Mutations in a minibinder against a cyclic nucleotide-binding domain

The binder covers a largely hydrophobic surface of helices and loops, bordered by two strands and several polar side chains. This surface belongs to a cyclic nucleotide-binding domain-containing protein from bony vertebrates (Euteleostomi), and the sequence used may be a single domain of it. All structures and outcomes here are computed predictions about the interface, not measurements.

Target sequence: MMRTGLIKHAEYMEFLKSVPTFQGLPEEILSKLADVLEETHYEDGEYIIRQGARGDTFFIISKGKVNVTREDSPSEDPVYLRALGKGDWFGEKALQGEDIRTANVIAAEAVTCLVIDRDSFKHLIGGLEDVSSKGYEDAGAKAK

Starting binder, 74 residues: SRSEETRLFLRMLREAARAARAIKGGKSVDASEIAAIRRRIRAKMREELDGDAAAVEQMDRQVFNIFKLIYGPQ

The predicted pose of the binder on its target:
């Protein structure tokens, strides 16, 4: 049986309030963020972000751990940079307007992420009065 | 009120974002640029919050946690 949207929303609200970057946000903003987050799942060893790929999504880890690596040149083995776990995030450069991923992010075990794209995030914090259907290409659209 | 605080939060964040975009078309800003923007926005917060230092401190953290996520150094 699928969980209801209200149960997911409450779980995401509780989780977001546990993340320092987001915990201080006004309740109304947190609620809207919880409404637009999408849950994604990755297996051990799966690439979540590949260096050099285009991407506009930002990820918050809700379960599990990932490793961050980078190739300094195309012909060299990746260099380990850091590990991230529950409550950490990555891909934030997409929110900054960076189109090209600058590192690899690889699941180090089973991982769950909460994901939002750049346009949805910016609409959330910059256009709260925006009730436009057009601004909500994300109202049911999954163009990623 | 909570509604008033949310609207002020969003206005302060939008003003910070506008200042960042004025610097080289909205690319990420460095630490000294963040500090300059932050000082300007805190002054506005102080004015809007009638000098309530605790409220200013709280809103400053709220706004600039998100601002740095979007515009901070890579």
């Amino acid at each position: 049986m699928m969980r209801t949207g209200l149960i997911k929303h409450a779980e995401y609200m509780e989780f977001l309030k546990s993340v320092p970057t987001f915990q201080g946000l006004p309740e109304e903003i947190l609620s809207k963020l919880a409404d637009v987050l999408e849950e994604t799942h990755y297996e051990d060893g799966e690439y979540i972000i590949r260096q050099g790929a285009r991407g506009d999504t930002f990820f918050i880890i809700s379960k599990g751990k990932v490793n961050v690596t980078r190739e300094d040149s195309p012909s060299e083995d990746p260099v380990y940079l850091r590990a991230l776990g529950k409550g950490d995030w990555f891909g934030e450069k997409a929110l900054q307007g960076e189109d090209i991923r600058t590192a690899n992010v690889i699941a180090a075990e089973a991982v769950t992420c909460l994901v939002i794209d750049r346009d949805s995030f910016k609409h959330l914090i910059g256009g709260l009065e925006d009730v436009s259907s057009k601004g909500y290409e994300d109202a049911g659209a999954k163009a990623k | 009120s909570r509604s008033e605080e949310t609207r002020l939060f969003l206005r302060m964040l939008r003003e910070a974002a506008r200042a960042a975009r004025a610097i080289k078309g909205g690319k990420s800003v460095d630490a000294s640029e963040i500090a300059a923007i932050r000082r300007r926005i805190r002054a506005k917060m102080r004015e809007e919050l009638d000098g309530d230092a605790a409220a200013v401190e709280q809103m400053d953290r709220q706004v600039f946690n998100i601002f740095k996520l979007i515009y901070g150094p890579q």

At the outset, the binder's first helix lies against target Leu25, Pro26, Ile29 and Ile125. Its third helix places Ile66, Leu69 and Ile70 on a patch that includes target Phe22, Trp89, Leu95 and Phe121. Each round mutates the working design, meaning the best binder so far, and is compared with it.

Round 1. L10F and L13Y alter the first helix, where Leu10 rests on target Ile29 and both leucines touch target Ile125. The pair is a large predicted loss for binding and is dropped. No reliable bound arrangement emerges. Two aromatic rings may crowd this surface, but their effects cannot be separated here.

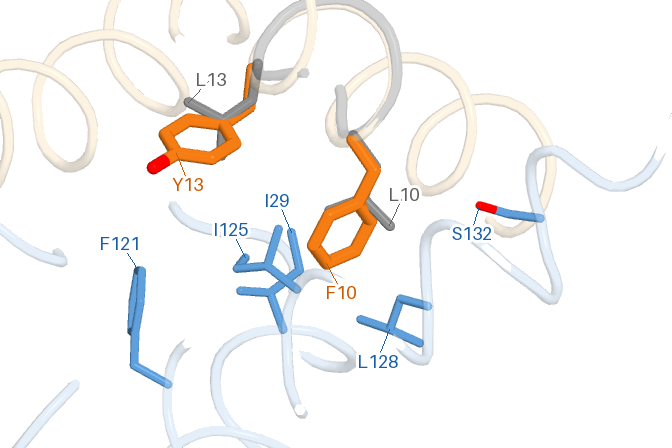
L10F and L13Y near target Ile29 and Ile125, with old side chains gray, new ones orange and target residues blue, as in all close-ups. Only one of the repeated predictions is pictured each time, with dashes for its possible hydrogen bonds; the description keeps to bonds found in a majority of the models.

Round 2. Q62S shortens a third-helix glutamine that lies against target Gly24 and hydrogen-bonds to its backbone. The variant is a stronger predicted binder and becomes the working design. Ser62 keeps the contact without the hydrogen bond, while binder Arg21 gains a bond to the backbone of target Leu128 and touches Glu129. A small side chain may let the helices settle more comfortably.

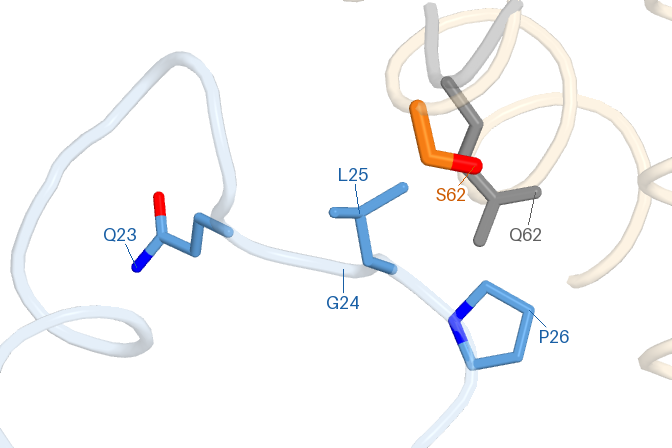
Q62S beside target Gln23, Gly24, Leu25 and Pro26.

Round 3. S62N changes the serine against target Gly24, and Q74H changes the terminal residue, currently on target Trp89 and Glu92. Together they are predicted to be neutral for binding, and neither is kept. Asn62 hydrogen-bonds to the Gly24 backbone and His74 to target Gln96, while binder Arg21 leaves target Glu129. The new bonds may merely compensate for the contacts given up.

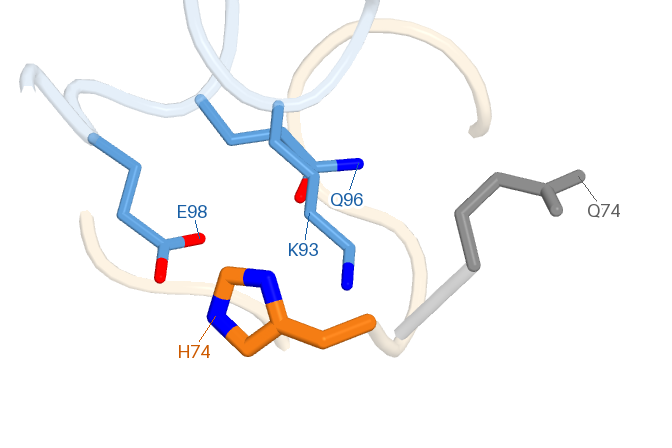
Q74H near target Lys93, Gln96 and Glu98, with the old binder laid onto the new pose.

Round 4. L13F and A17R replace first-helix residues facing target Leu128, which Leu13 contacts and Ala17 only grazes. Predicted affinity stays about level, so the working design stands. Phe13 lies on target Ile125 and Gly126, and Arg17 bonds to the Gly126 backbone. Binder Arg21 loses its hold on target Leu128 and Glu129, suggesting that one grip on this loop is exchanged for another.

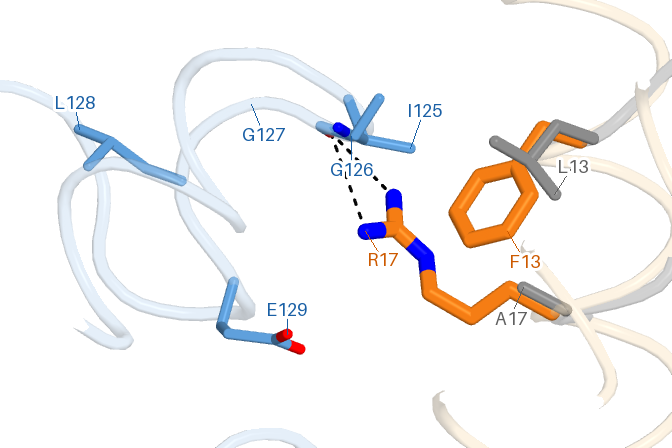
L13F and A17R along target Ile125 to Glu129.

Round 5. L10F alone replaces the leucine seated on target Ile29 and Ile125. It is predicted to make the binder bind much worse and is discarded. The model finds no dependable placement, probably because a rigid ring fits poorly between the two isoleucines. This mutation could by itself account for round 1.

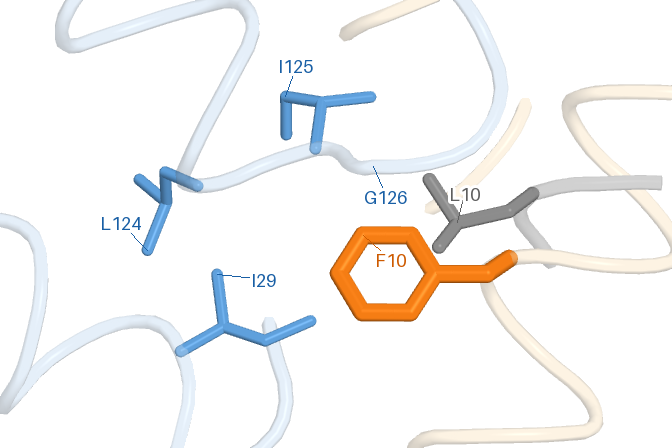
L10F near target Ile29, Leu124 and Ile125.

Round 6. R14M replaces a first-helix arginine bonded to the backbone of target Gly126, and I66V trims a third-helix residue on target Phe22 and Leu25. The mutant should bind far less avidly, by prediction, and is set aside. Its position on the target is uncertain. Methionine cannot donate arginine's hydrogen bond and valine fills less space than isoleucine, so either could be responsible.

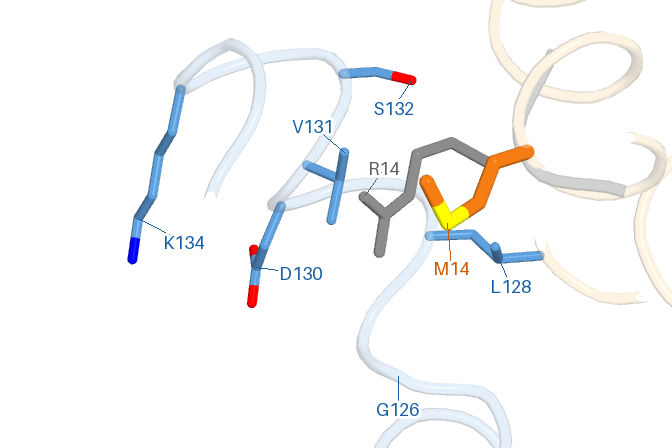
R14M near target Gly126, Leu128 and Val131.

Round 7. R2Y changes a residue in the N-terminal loop that has no lasting target contact. It is a predicted gain for binding and joins the working design. Tyr2 lies across target Glu28, Ile29 and Lys32. Binder Ser3 now hydrogen-bonds to target Glu28 through both backbone and side chain, and binder Thr6 meets target Pro26. The ring probably anchors a loose end by covering the isoleucine and the nonpolar stems of its charged neighbors.

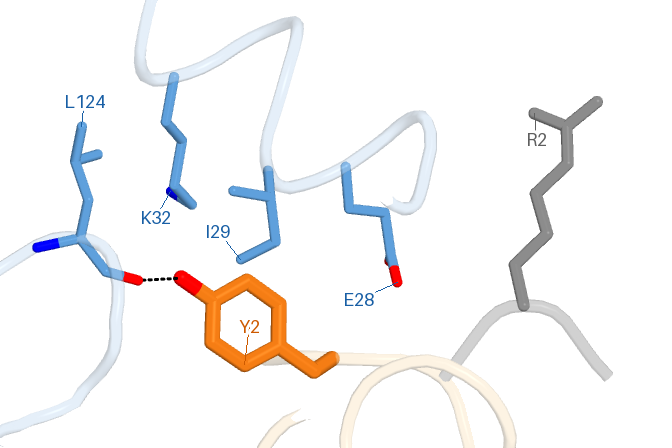
R2Y near target Glu28, Ile29 and Lys32, with the old binder laid onto the new pose.

Round 8. F9L replaces the first-helix ring on target Leu25 and Pro26, and Q74A shortens the terminal residue touching target Glu92. The variant is a weaker predicted binder and is not retained. Leu9 reaches only Pro26, and Ala74 just brushes target Lys93. Reduced coverage is a plausible cause, although neither mutation is isolated.

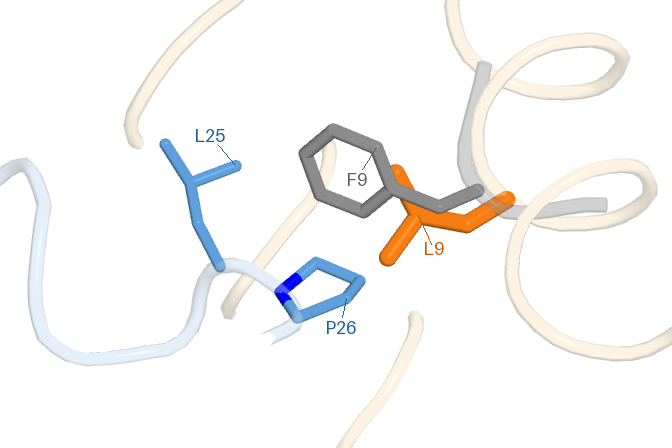
F9L beside target Leu25 and Pro26.

Round 9. R21Q replaces the first-helix arginine that bonds to the backbone of target Leu128 and touches Glu129. It is neutral for predicted binding, and the working design is unchanged. Gln21 only skims target Asp130, and binder Leu69 loses contact with target Glu92. The arginine's peripheral contacts seem dispensable, perhaps because water competes for them.

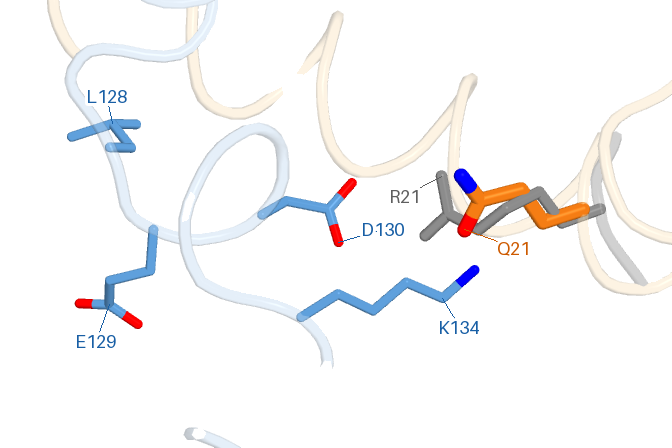
R21Q near target Leu128, Glu129 and Asp130.

Round 10. L10W puts tryptophan in place of the leucine on target Ile29 and Ile125. Predicted affinity falls sharply, and the leucine stays. Trp10 touches both isoleucines and target Leu128, but the binder shifts, with its Tyr2 leaving target Ile29 and its Thr6 leaving target Pro26. The large ring appears to win its extra contact by displacing its neighbors.

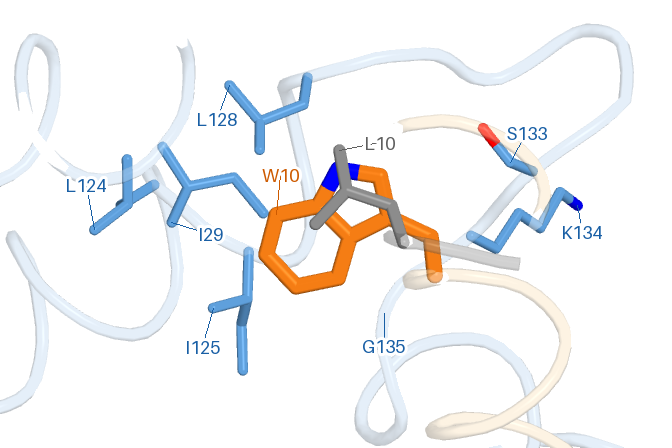
L10W near target Ile29, Ile125 and Leu128.

Round 11. L13Y is combined with R21Q, replacing a leucine on target Leu128 and the arginine that contacts target Leu128 and Glu129. The pair is predicted to make the binder bind better, and both mutations are carried forward. Tyr13 rests on target Ile125 and Gln21 makes no persistent contact, while binder Ile70 gains target Leu95 and loses a backbone bond to Gln96. Since R21Q alone was neutral, tyrosine is the likelier contributor, possibly by covering Ile125 with its ring. The contacts do not explain why phenylalanine, paired with A17R, brought no similar gain.

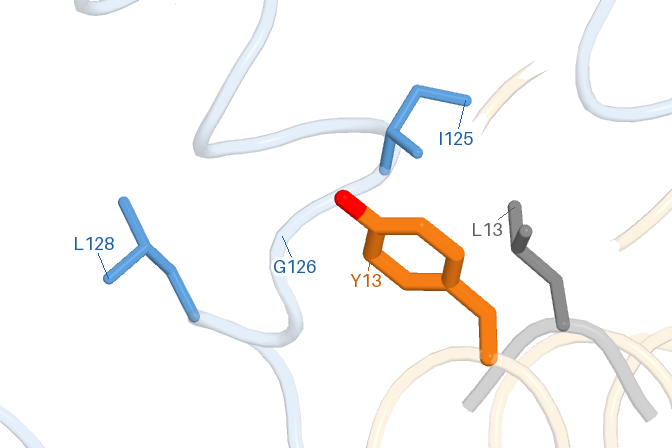
L13Y near target Ile125, Gly126 and Leu128.

Round 12. E15A in the first helix and V29L in a loop change residues with no regular target contact. The mutant is expected to bind about as avidly as the working design and is not adopted. Neither new side chain engages the target, which probably explains the indifference.

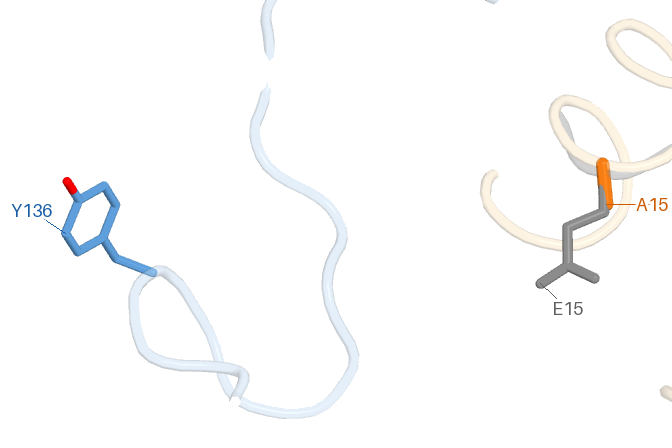
E15A with target Tyr136.

Round 13. S3R replaces the N-terminal serine bonded to target Glu28, and S32K changes a second-helix residue without steady contacts. The combination is a large predicted loss for binding and is dropped. Neither new residue holds the target, and binder Tyr2 comes away from target Glu28, Ile29 and Lys32. The location of these losses points tentatively to S3R.

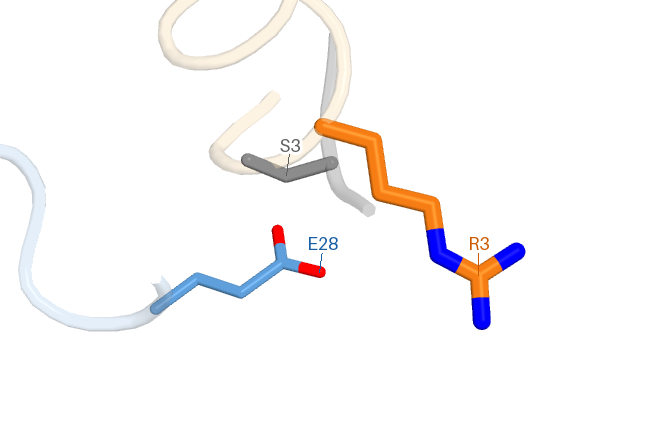
S3R with target Glu28.

Round 14. S3R, again replacing the serine on target Glu28, is paired with E15A, at a position lacking stable contacts. This variant is a much weaker predicted binder and is discarded. The binder shifts, neither new residue engages, and its Tyr2 again loses its contacts. Because E15A was tolerated in round 12, S3R is the likely cause.

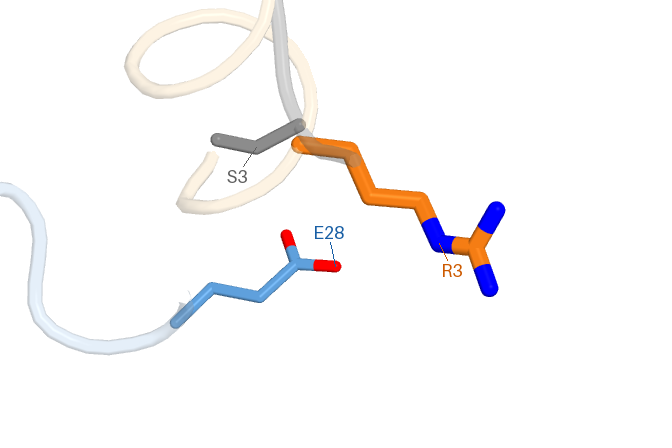
S3R and nearby target Glu28.

Round 15. S62W enlarges the third-helix residue against target Gly24. It is predicted to be strongly unfavorable for binding, and the serine remains. Trp62 bonds to the Gly24 backbone and reaches target Pro26, but binder Asn65 loses target Pro20 and Thr21, and binder Leu69 loses target Leu95. The bulk probably levers the helix off its seat, consistent with serine outperforming glutamine here.

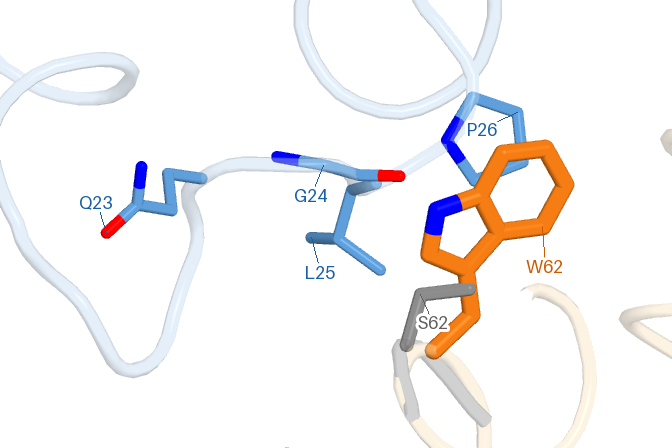
S62W beside target Gln23, Gly24, Leu25 and Pro26.

Round 16. S3R and L10F replace the serine bonded to target Glu28 and the leucine on target Ile29. Predicted affinity drops steeply, and neither is kept. No trustworthy complex is obtained. L10F had this effect alone on an earlier design, so the round adds little about S3R.

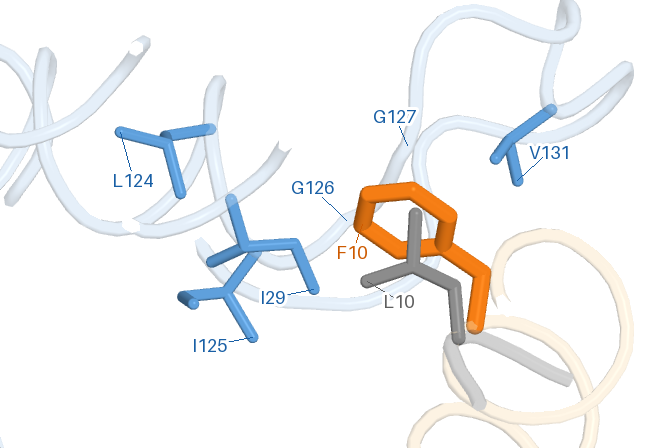
L10F near target Ile29, Leu124 and Ile125.

Round 17. T6F replaces a first-helix threonine that touches target Pro26, Glu28 and Ile29 and hydrogen-bonds to Glu28, while Y13L restores leucine where tyrosine covers target Ile125. The pair is predicted to make the binder bind far worse and is set aside. The model cannot place it with confidence. Earlier designs docked with Leu13, which casts suspicion on the bulk and missing hydroxyl of Phe6, though it is not tested alone.

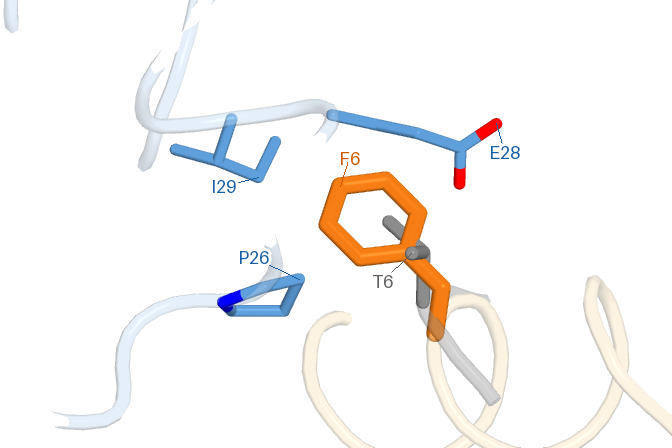
T6F near target Pro26, Glu28 and Ile29, with the variant laid onto the earlier design's pose.

Round 18. S3R alone replaces the serine that bonds twice to target Glu28. The mutant is expected to bind much less avidly and is not retained. Arg3 forms a salt bridge with Glu28, yet binder Tyr2 loses target Ile29 and Lys32, and binder Thr6 loses target Pro26. Serine's short-range bonds probably position the N-terminus in a way that a long, flexible arginine cannot, despite its complementary charge.

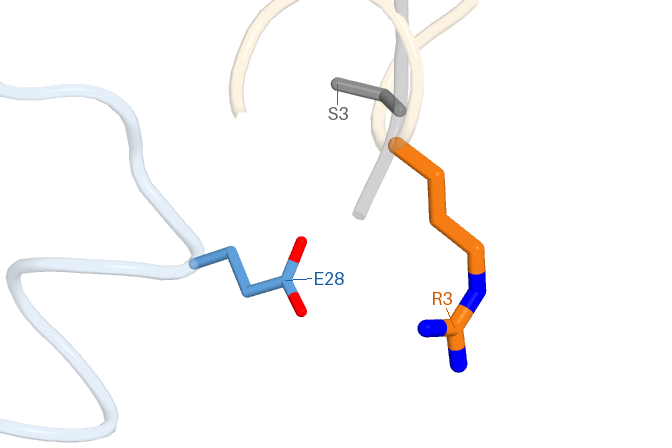
S3R beside target Glu28.

Round 19. T6Y replaces the threonine that sits among target Pro26, Glu28 and Ile29 and bonds to Glu28. It is a large predicted loss for binding and is dropped. Tyr6 touches Glu28 and Ile29 but gives up the hydrogen bond and Pro26. Binder Tyr2 loses Glu28, and both it and binder Leu10 lose Ile29, suggesting that a ring here crowds out the residues on either side.

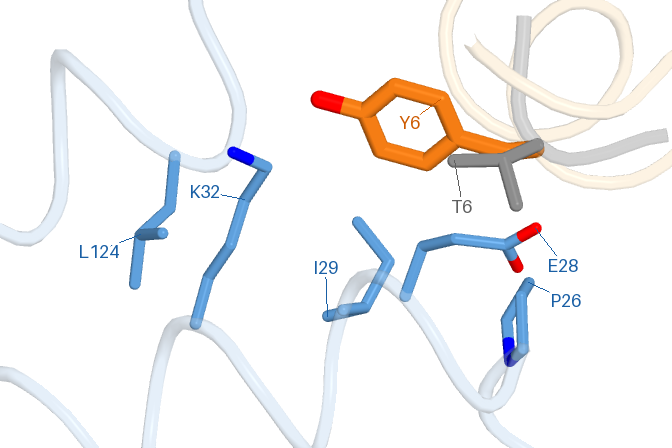
T6Y near target Pro26, Glu28, Ile29 and Lys32.

The best design overall comes from round 11 and carries R2Y, L13Y, R21Q and Q62S. It is predicted to bind far better than the starting binder, and its interface is modelled with confidence.

Final binder: SYSEETRLFLRMYREAARAAQAIKGGKSVDASEIAAIRRRIRAKMREELDGDAAAVEQMDRSVFNIFKLIYGPQ

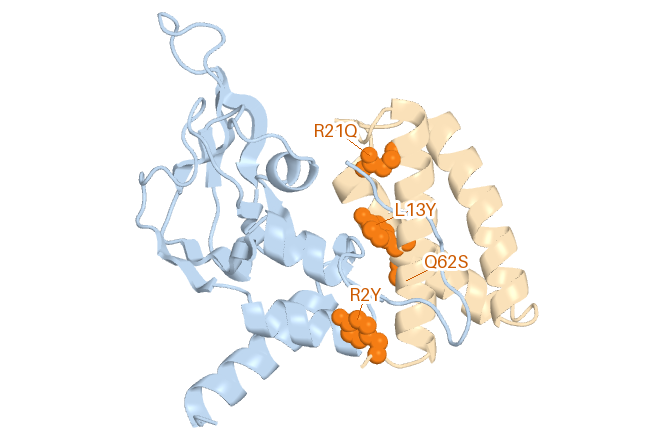
The whole final complex, with the target pale blue, the binder pale orange and side chains that differ from the start as orange spheres.

Against this target, the predictions favor aromatic rings at selected positions and compact side chains between them. Binder position 2 suits tyrosine over target Glu28, Ile29 and Lys32, supported by small hydroxyl-bearing residues, Ser3 and Thr6, that bond to Glu28. Position 10 favors leucine on target Ile29, and position 13 appears to favor tyrosine on target Ile125. Binder Phe9, on target Leu25 and Pro26, and binder Arg14, by target Gly127 and Val131, seem worth retaining, though each was changed only alongside another mutation.

On the third helix, the predictions favor a small residue at position 62 against target Gly24, leaving binder Asn65 seated at target Pro20 and Thr21. The binder's aliphatic Ile66, Leu69 and Ile70 cover the patch around target Phe22, Trp89, Leu95 and Phe121, although alternatives there are scarcely explored. Binder positions 15, 21 and 29 appear tolerant of the substitutions tried. The predictions disfavor arginine at position 3, aromatic rings at 6 and 10, and tryptophan at 62. A new hydrogen bond, salt bridge or hydrophobic contact is not expected to help when it unseats neighboring residues.